Client: Which surface of the target, acylphosphatase, does this antibody Fv cover?

Target sequence: MGSRQLYNCDFEVFGKVQGVFFRKYTQKKAKELGIHGWIMNTPEGTVKGQMEGTQTELNEMKTWLTHKGSPKSQIDKAFFGDMRPMEMYSHKSFAINK

Starting design: VH: QVQLQESGPGLVKPSETLSLTCTVSGFSVSSHNWHWVRQAPGKGLEWLGVIKRRGSTNYNTPFTSRLTISVDTSKNQFSLKLSSVTAADTAVYYCARRIFFTLDHWGQGTLVTVSS VL: EIVLTQSPDFQSVTPKEKVTITCRASQSIDDDLHWYQQKPDQSPKLLIKHADELESGIPSRFSGSGSGTDFTLTINSLEAEDAATYYCQQDHSDLLTFGQGTKLEIK

This is the structural model for those sequences.
Amino acid sequence: MGSRQLYNCDFEVFGKVQGVFFRKYTQKKAKELGIHGWIMNTPEGTVKGQMEGTQTELNEMKTWLTHKGSPKSQIDKAFFGDMRPMEMYSHKSFAINK
Amino acid sequence: QVQLQESGPGLVKPSETLSLTCTVSGFSVSSHNWHWVRQAPGKGLEWLGVIKRRGSTNYNTPFTSRLTISVDTSKNQFSLKLSSVTAADTAVYYCARRIFFTLDHWGQGTLVTVSS
Amino acid sequence: EIVLTQSPDFQSVTPKEKVTITCRASQSIDDDLHWYQQKPDQSPKLLIKHADELESGIPSRFSGSGSGTDFTLTINSLEAEDAATYYCQQDHSDLLTFGQGTKLEIK
């Protein structure tokens, strides 16, 4: 087992992702994986946020945000920013921002 | 196919520590979150706690001082220890896997009786 | 702690009848409510997830509904093998809780 390196990564998800509990389920998935960060709805009908975790954790979240989402969501596309290394979490948990 | 099997002593004396092990097959114990749930005879289901894939735990409030859940990756097992038991801890103990926010796989359960 | 209260505690039912079991949460839990079936001397079995999503392999006579605080499990045409105890369970908080159970027996 290698050293535990943390990264942060921005994301934005397109599709039927507002009004379907998407932010809540993303928060639940993040807590399951141990991911910190935040998510919010945008005026354009998307959701966006930032996630902090190990490479493995963030890759699992990318897969979930691309292919699964909340039960009633329909994901058209997910975009991810660069994975940037960091030394420690900058957020205490994974929060839903308005 | 995921299979979960509880094991441990069926009889524990009052004031001693109840110790159970869940053996996991089909998946690595380090890949999921693992739960303990119990059911006293004739009673309902009671969630005890979880050990998460990174080793952190969360315990139901009445058990925070008495319960320890741990993982042994070399044996692909997770375990429960409940200290200072009384007759009220007599129950069938289940281990379970959580996936997609539900407990989708359960062991067969093992009865533990607390009696002198 | 989020308390789940089921109604009724017990119901004696006739095959082919429609059965309704309710679960009420002490606070809003969105759709974070799941239903389990437990037959005598067996482990619980997941039936319904996220209030209304039928688990794979579960007969279509089972359905779930509700959101917020009031939830319903429905068996539209009861079969003899449906005699069991049914539990609702929430995971809205990190402290999971179950309802007290509803036992269905065949008349």
């Amino acid at each position: 087992m290698g050293s535990r390196q943390l990264y942060n990564c921005d994301f934005e998800v397109f599709g039927k992702v507002q009004g379907v509990f998407f932010r809540k389920y993303t928060q639940k998935k993040a807590k399951e994986l141990g991911i910190h960060g935040w998510i919010m709805n945008t005026p354009e009908g998307t959701v966006k946020g930032q996630m902090e975790g190990t490479q493995t954790e963030l890759n699992e979240m990318k897969t979930w945000l691309t292919h699964k989402g909340s039960p009633k969501s329909q994901i058209d596309k997910a975009f991810f920013g660069d994975m940037r290394p960091m030394e420690m979490y900058s957020h205490k948990s994974f929060a839903i921002n308005k | 196919q995921v299979q979960l099997q509880e094991s441990g002593p069926g009889l524990v004396k009052p004031s001693e520590t109840l110790s159970l092990t869940c053996t996991v097959s089909g998946f690595s114990v380090s890949s999921h979150n693992w739960h303990w749930v119990r059911q006293a005879p004739g009673k309902g289901l009671e969630w005890l706690g979880v050990i998460k894939r990174r080793g952190s735990t969360n315990y139901n409030t009445p058990f925070t001082s008495r319960l320890t859940i741990s993982v042994d990756t070399s044996k692909n097992q997770f375990s429960l220890k409940l200290s200072s038991v009384t007759a009220a801890d007599t129950a069938v103990y289940y281990c379970a896997r959580r996936i997609f926010f539900t407990l989708d796989h359960w062991g067969q359960g093992t009865l533990v009786t607390v009696s002198s | 702690e989020i308390v789940l209260t089921q109604s009724p505690d017990f119901q004696s039912v006739t095959p082919k009848e429609k059965v309704t079991i309710t679960c009420r949460a002490s606070q809003s839990i969105d759709d974070d409510l799941h239903w389990y079936q437990q037959k005598p001397d067996q482990s619980p079995k997941l039936l319904i997830k996220h209030a209304d999503e039928l688990e794979s392999g579960i007969p279509s006579r089972f359905s779930g509904s509700g959101s917020g605080t009031d939830f319903t499990l429905t068996i539209n045409s009861l079969e003899a093998e449906d005699a069991a105890t049914y539990y609702c369970q929430q995971d809205h908080s990190d402290l999971l809780t179950f309802g007290q159970g509803t036992k269905l027996e065949i008349k």

Consultant: A largely helical face and its neighbouring loops, rich in lysines, with some aromatic side chains and several glutamates. All structures and binding changes here are computed predictions, not measurements. Residues are numbered sequentially along each chain, without an antibody numbering scheme.

Client: Light-chain Asp30 rests against target Phe21 and forms a salt bridge with target Lys24. Does the Asp30Ile variant weaken or strengthen the association?

Consultant: It is predicted to strengthen it, and becomes the working design. Isoleucine gives up the salt bridge but lies against both Phe21 and Lys24. A hydrophobic side chain probably suits the aromatic ring and the lysine's hydrocarbon stem.

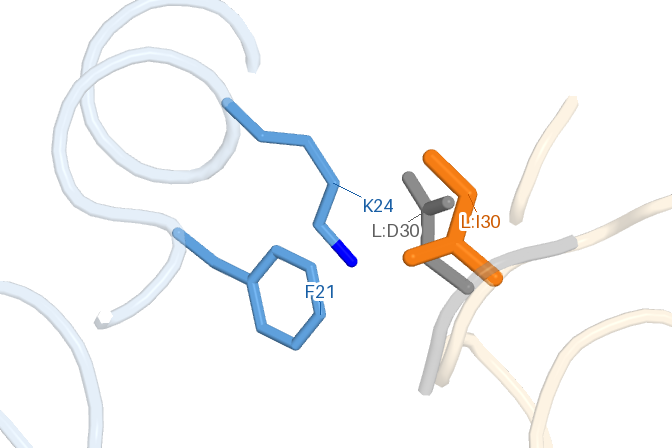
Light-chain Asp30Ile beside target Phe21 and Lys24, with the old side chain gray, the new one orange and target residues blue. Each close-up shows one of several predicted models, with close polar atoms joined by dashes; the discussion ignores those that don't recur across predictions.

Client: Light-chain Asp31 touches target Phe21 and Tyr25, hydrogen-bonds to that tyrosine and pairs with target Lys24. Does Asp31Thr favour binding or disfavour it?

Consultant: It strongly disfavours it in the prediction, so the working design is unchanged. No reliable bound arrangement emerges. Threonine may surrender aspartate's interactions while being too small to offer much in exchange.

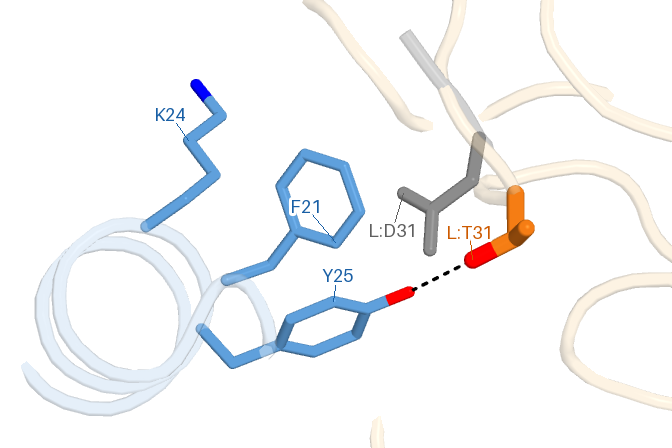
Light-chain Asp31Thr with target Phe21, Lys24 and Tyr25.

Client: Heavy-chain Arg54 forms a salt bridge with target Glu57 and hydrogen-bonds to the target's Tyr89 and Gly34 backbone, though it sits near target Arg4. Does Arg54Ser make the association less stable?

Consultant: No, predicted stability is about the same, and the working design keeps arginine. Serine makes no consistent contact with the target. Perhaps repulsion from Arg4 offsets what the arginine's bonds contribute.

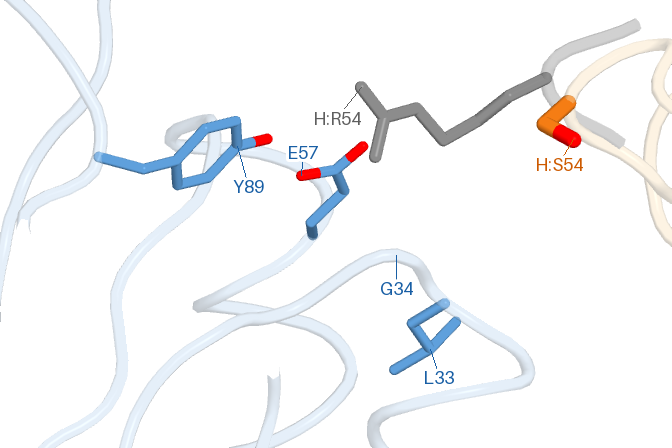
Heavy-chain Arg54Ser with target Leu33, Gly34, Glu57 and Tyr89.

Client: Light-chain Asp52 forms a salt bridge with target Lys72. Does the Asp52Lys variant enhance binding?

Consultant: No, it sharply reduces predicted binding, and aspartate stays. The antibody can no longer be placed with confidence. The likely cause is the charge reversal, which would turn an attractive pair into two repelling lysines.

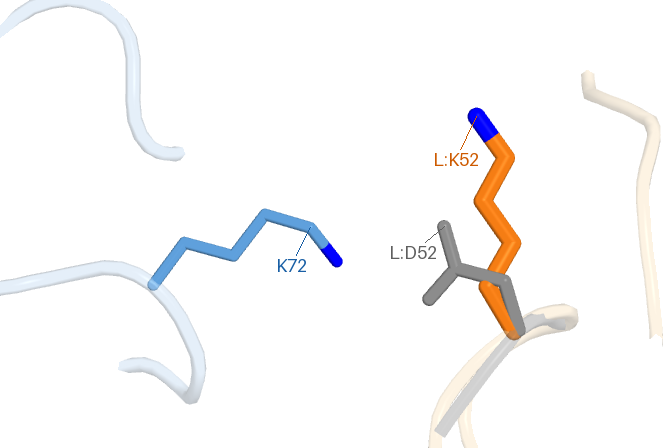
Light-chain Asp52Lys, laid onto the working design's pose, with target Lys72.

Client: Heavy-chain Arg53 pairs with target Glu60. If Arg53Ala were made, would binding suffer?

Consultant: Yes, modelled binding would suffer badly, so arginine is retained. The variant's position on the target is uncertain. Alanine has neither the reach nor the charge to engage Glu60, which suggests that this salt bridge is an anchor.

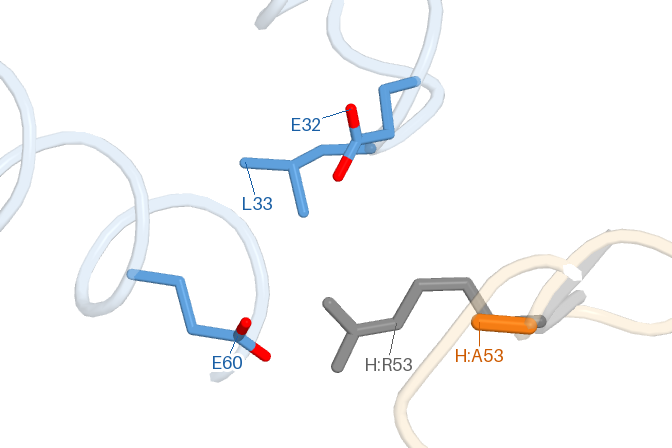
Heavy-chain Arg53Ala, superimposed on the working design's pose, with target Glu32, Leu33 and Glu60.

Client: Light-chain Asp32 makes salt bridges with target Lys24 and Lys28. Does the Asp32Tyr variant weaken or strengthen the association?

Consultant: It greatly weakens the computed association and is set aside. There is no dependable structure from which to read new contacts. A compact carboxylate can serve two lysines at once, which a bulky neutral ring probably cannot do as well.

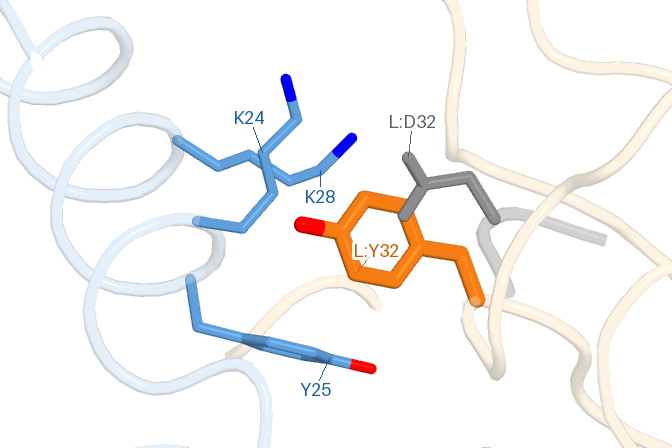
Light-chain Asp32Tyr with target Lys24, Tyr25 and Lys28.

Client: Light-chain Asp94 only grazes target Lys31. Does Asp94Thr favour binding or disfavour it?

Consultant: It is predicted to disfavour it heavily, leaving no trustworthy placement, so aspartate remains. So faint a contact does not explain the size of the loss. The negative charge may matter through longer-range attraction to this lysine-rich surface.

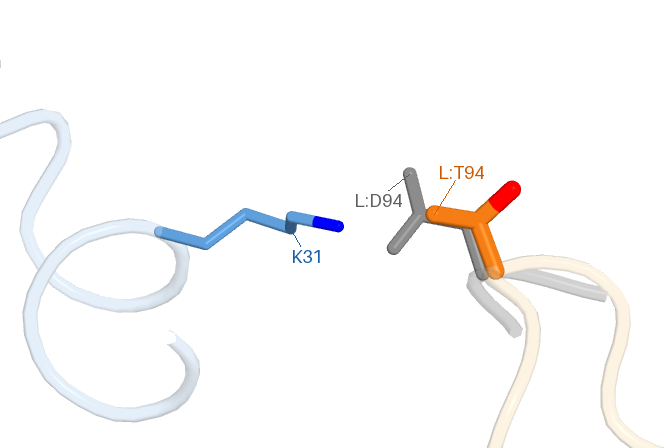
Light-chain Asp94Thr, overlaid on the working design's pose, with target Lys31.

Client: Light-chain Asp31 still contacts target Phe21, Lys24 and Tyr25. Does Asp31Asn make the association less stable?

Consultant: Yes, the modelled association becomes far less stable, and the substitution is dropped. How this variant would sit is unclear. Asparagine keeps roughly the same shape but lacks the charge, so, like threonine, it presumably loses the salt bridge without compensation.

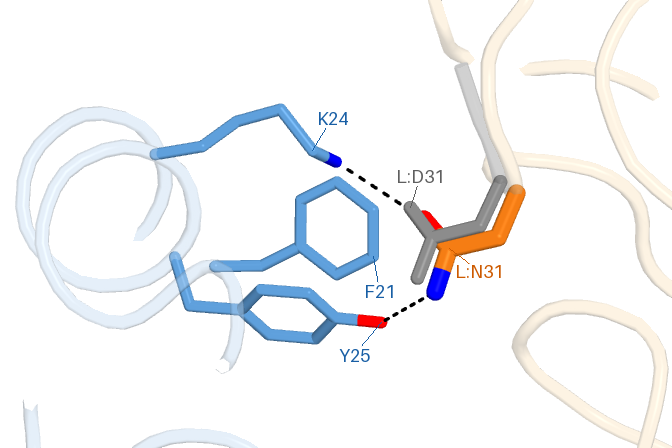
Light-chain Asp31Asn with target Phe21, Lys24 and Tyr25.

Client: Light-chain Glu53 just brushes target Pro71. Does the Glu53Thr variant enhance binding?

Consultant: No, predicted binding is essentially unaltered, and glutamate stays. Threonine lightly touches target Pro71 and Lys72, while heavy-chain Arg54 loses its hydrogen bond to target Tyr89. This peripheral position seems to contribute little in the current setting.

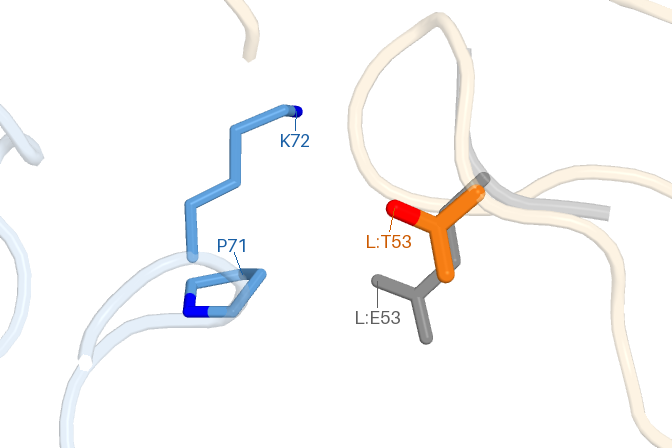
Light-chain Glu53Thr with target Pro71 and Lys72.

Client: Heavy-chain Ile99, in CDR-H3, has no persistent contact with the target. If Ile99Lys were made, would binding suffer?

Consultant: No, predicted binding would actually improve, and lysine joins the working design. It has no regular partner on the target either, so contacts do not explain the gain. An effect on the loop's shape or solvation is possible.

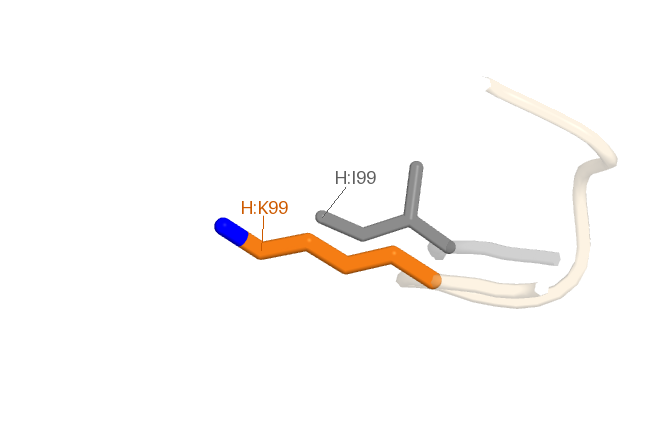
Heavy-chain Ile99Lys, with no target residue near enough to be drawn.

Client: Heavy-chain Phe101 lies against target Tyr25, Lys28 and Lys29. Does the Phe101Leu variant weaken or strengthen the association?

Consultant: It does neither in the prediction, so phenylalanine is kept. Leucine touches the same residues plus target Glu32, which also gains a salt bridge with heavy-chain Arg98. Hydrophobic bulk appears sufficient here, with or without a ring.

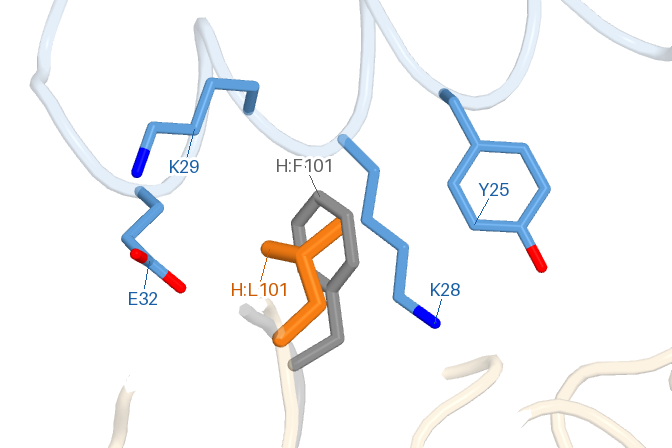
Heavy-chain Phe101Leu with target Tyr25, Lys28, Lys29 and Glu32.

Client: Heavy-chain Arg98 sits near another positive charge, target Lys28. Does Arg98Gln favour binding or disfavour it?

Consultant: It disfavours computed binding, and arginine stays. Glutamine makes only marginal contact with target Glu32. Removing the charge should ease repulsion from Lys28, but it may also sacrifice a more valuable attraction to that glutamate.

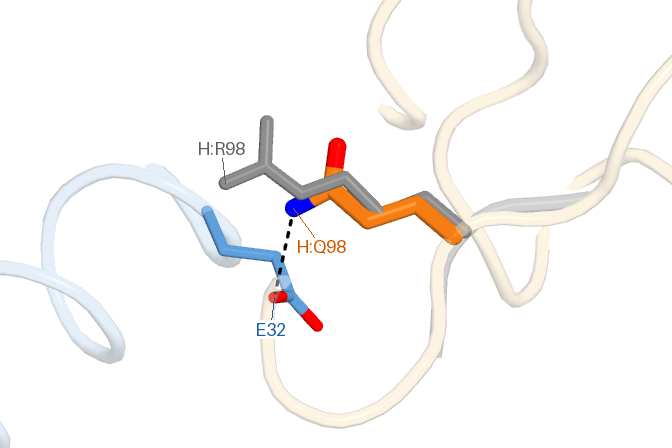
Heavy-chain Arg98Gln with target Glu32.

Client: In the working design, light-chain Asp31 pairs with target Lys24, and both touches and hydrogen-bonds to target Tyr25. Does Asp31Tyr make the association less stable?

Consultant: No, the association is predicted to become more stable, and tyrosine is carried forward. It spreads across target Phe21, Tyr25, Pro71 and Lys72, with a backbone hydrogen bond to Tyr25. That broad packing plausibly repays the lost charge, as threonine and asparagine could not.

Other contacts shift too. Target Glu32 gains a salt bridge with heavy-chain Arg98 and contact with heavy-chain Phe101, which leaves target Tyr25. Light-chain Asp32 loses its bridge to target Lys24 and hydrogen-bonds to Tyr25, while light-chain His50 loses its own bond to that tyrosine.

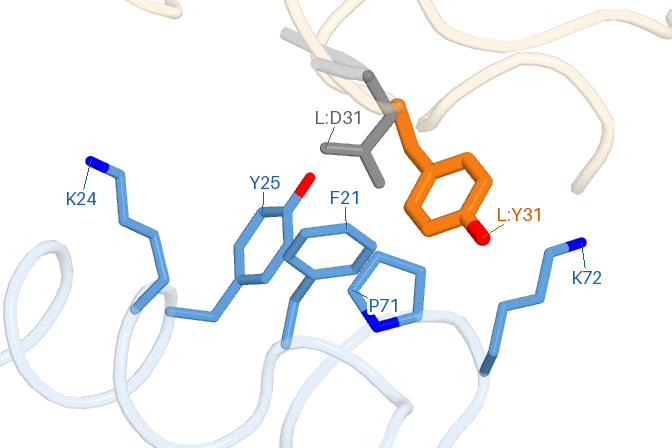
Light-chain Asp31Tyr with target Phe21, Lys24, Tyr25, Pro71 and Lys72.

Client: Heavy-chain Phe100 leans on target Lys68. Does the Phe100Asp variant enhance binding?

Consultant: Yes, it enhances predicted binding and enters the working design. Aspartate merely skims target Glu32, so direct contacts do not account for the improvement. A negative charge may suit the surrounding target lysines even without a salt bridge.

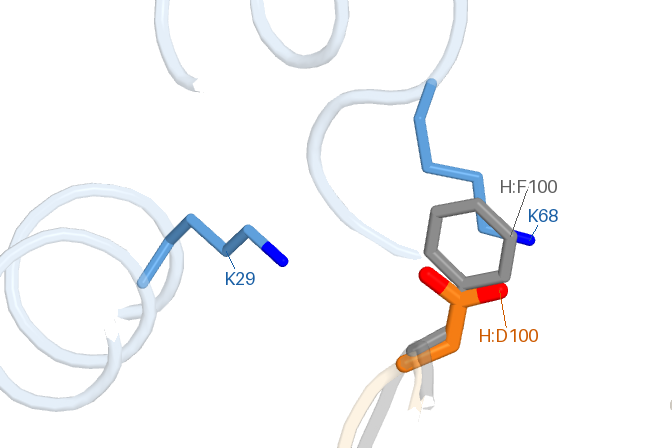
Heavy-chain Phe100Asp with target Lys29 and Lys68.

Client: Light-chain Asp91 holds target Lys28 through a salt bridge and a backbone hydrogen bond. If Asp91Trp were made, would binding suffer?

Consultant: Yes, binding is expected to suffer severely, so aspartate stays. Tryptophan keeps the backbone bond but loses the salt bridge. Heavy-chain Asn33 also loses its hydrogen bond to the backbone of target Glu32, and heavy-chain Arg98 is no longer near Lys28. The missing charge and added bulk probably both hurt.

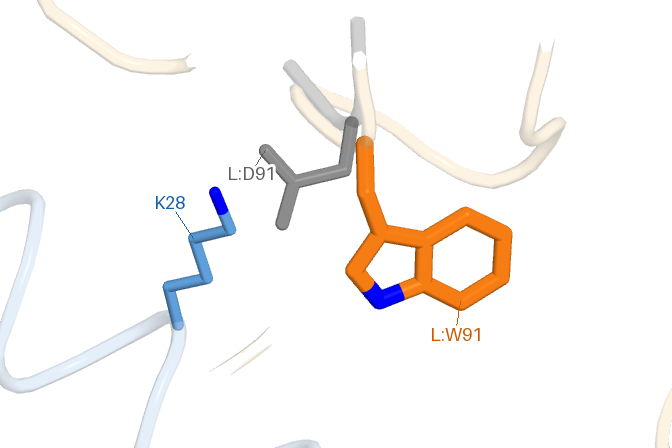
Light-chain Asp91Trp with target Lys28.

Client: Which design comes out best overall?

Consultant: The one carrying light-chain Asp30Ile/Asp31Tyr and heavy-chain Ile99Lys/Phe100Asp. Its predicted binding is far better than the starting design's, and its interface is modelled with confidence.

Final design: VH: QVQLQESGPGLVKPSETLSLTCTVSGFSVSSHNWHWVRQAPGKGLEWLGVIKRRGSTNYNTPFTSRLTISVDTSKNQFSLKLSSVTAADTAVYYCARRKDFTLDHWGQGTLVTVSS VL: EIVLTQSPDFQSVTPKEKVTITCRASQSIIYDLHWYQQKPDQSPKLLIKHADELESGIPSRFSGSGSGTDFTLTINSLEAEDAATYYCQQDHSDLLTFGQGTKLEIK

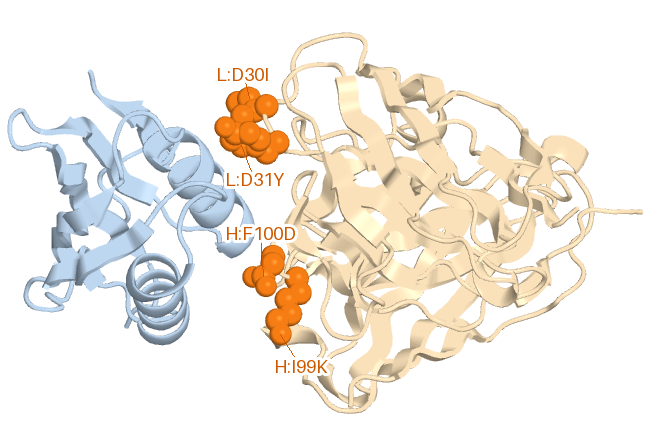
The whole final complex, with the target pale blue, the binder pale orange and side chains that differ from the start as orange spheres.

Client: What does this target want from a binder?

Consultant: The predictions favour acidic side chains facing its lysines. In the final complex, light-chain Asp32 and Asp91 pair with target Lys28, light-chain Asp52 with target Lys72, and light-chain Asp94 with target Lys31. They also favour positive charge at heavy-chain Arg53 and Arg98, opposite target Glu60 and Glu32 respectively.

Around target Phe21, Tyr25 and Pro71, packing can outweigh a salt bridge, with isoleucine preferred at light-chain position 30 and tyrosine at 31. Heavy-chain position 101 accepts either phenylalanine or leucine. Heavy-chain Lys99 and Asp100 are favoured for less evident reasons, while heavy-chain Arg54 and light-chain Glu53 each tolerate the smaller polar residue tried.

The predictions argue against neutralising or reversing the anchoring charges, putting large rings at light-chain positions 32 or 91, and using small neutral residues at light-chain position 31. They favour trading away a salt bridge where the replacement can lie against the target's aromatic patch.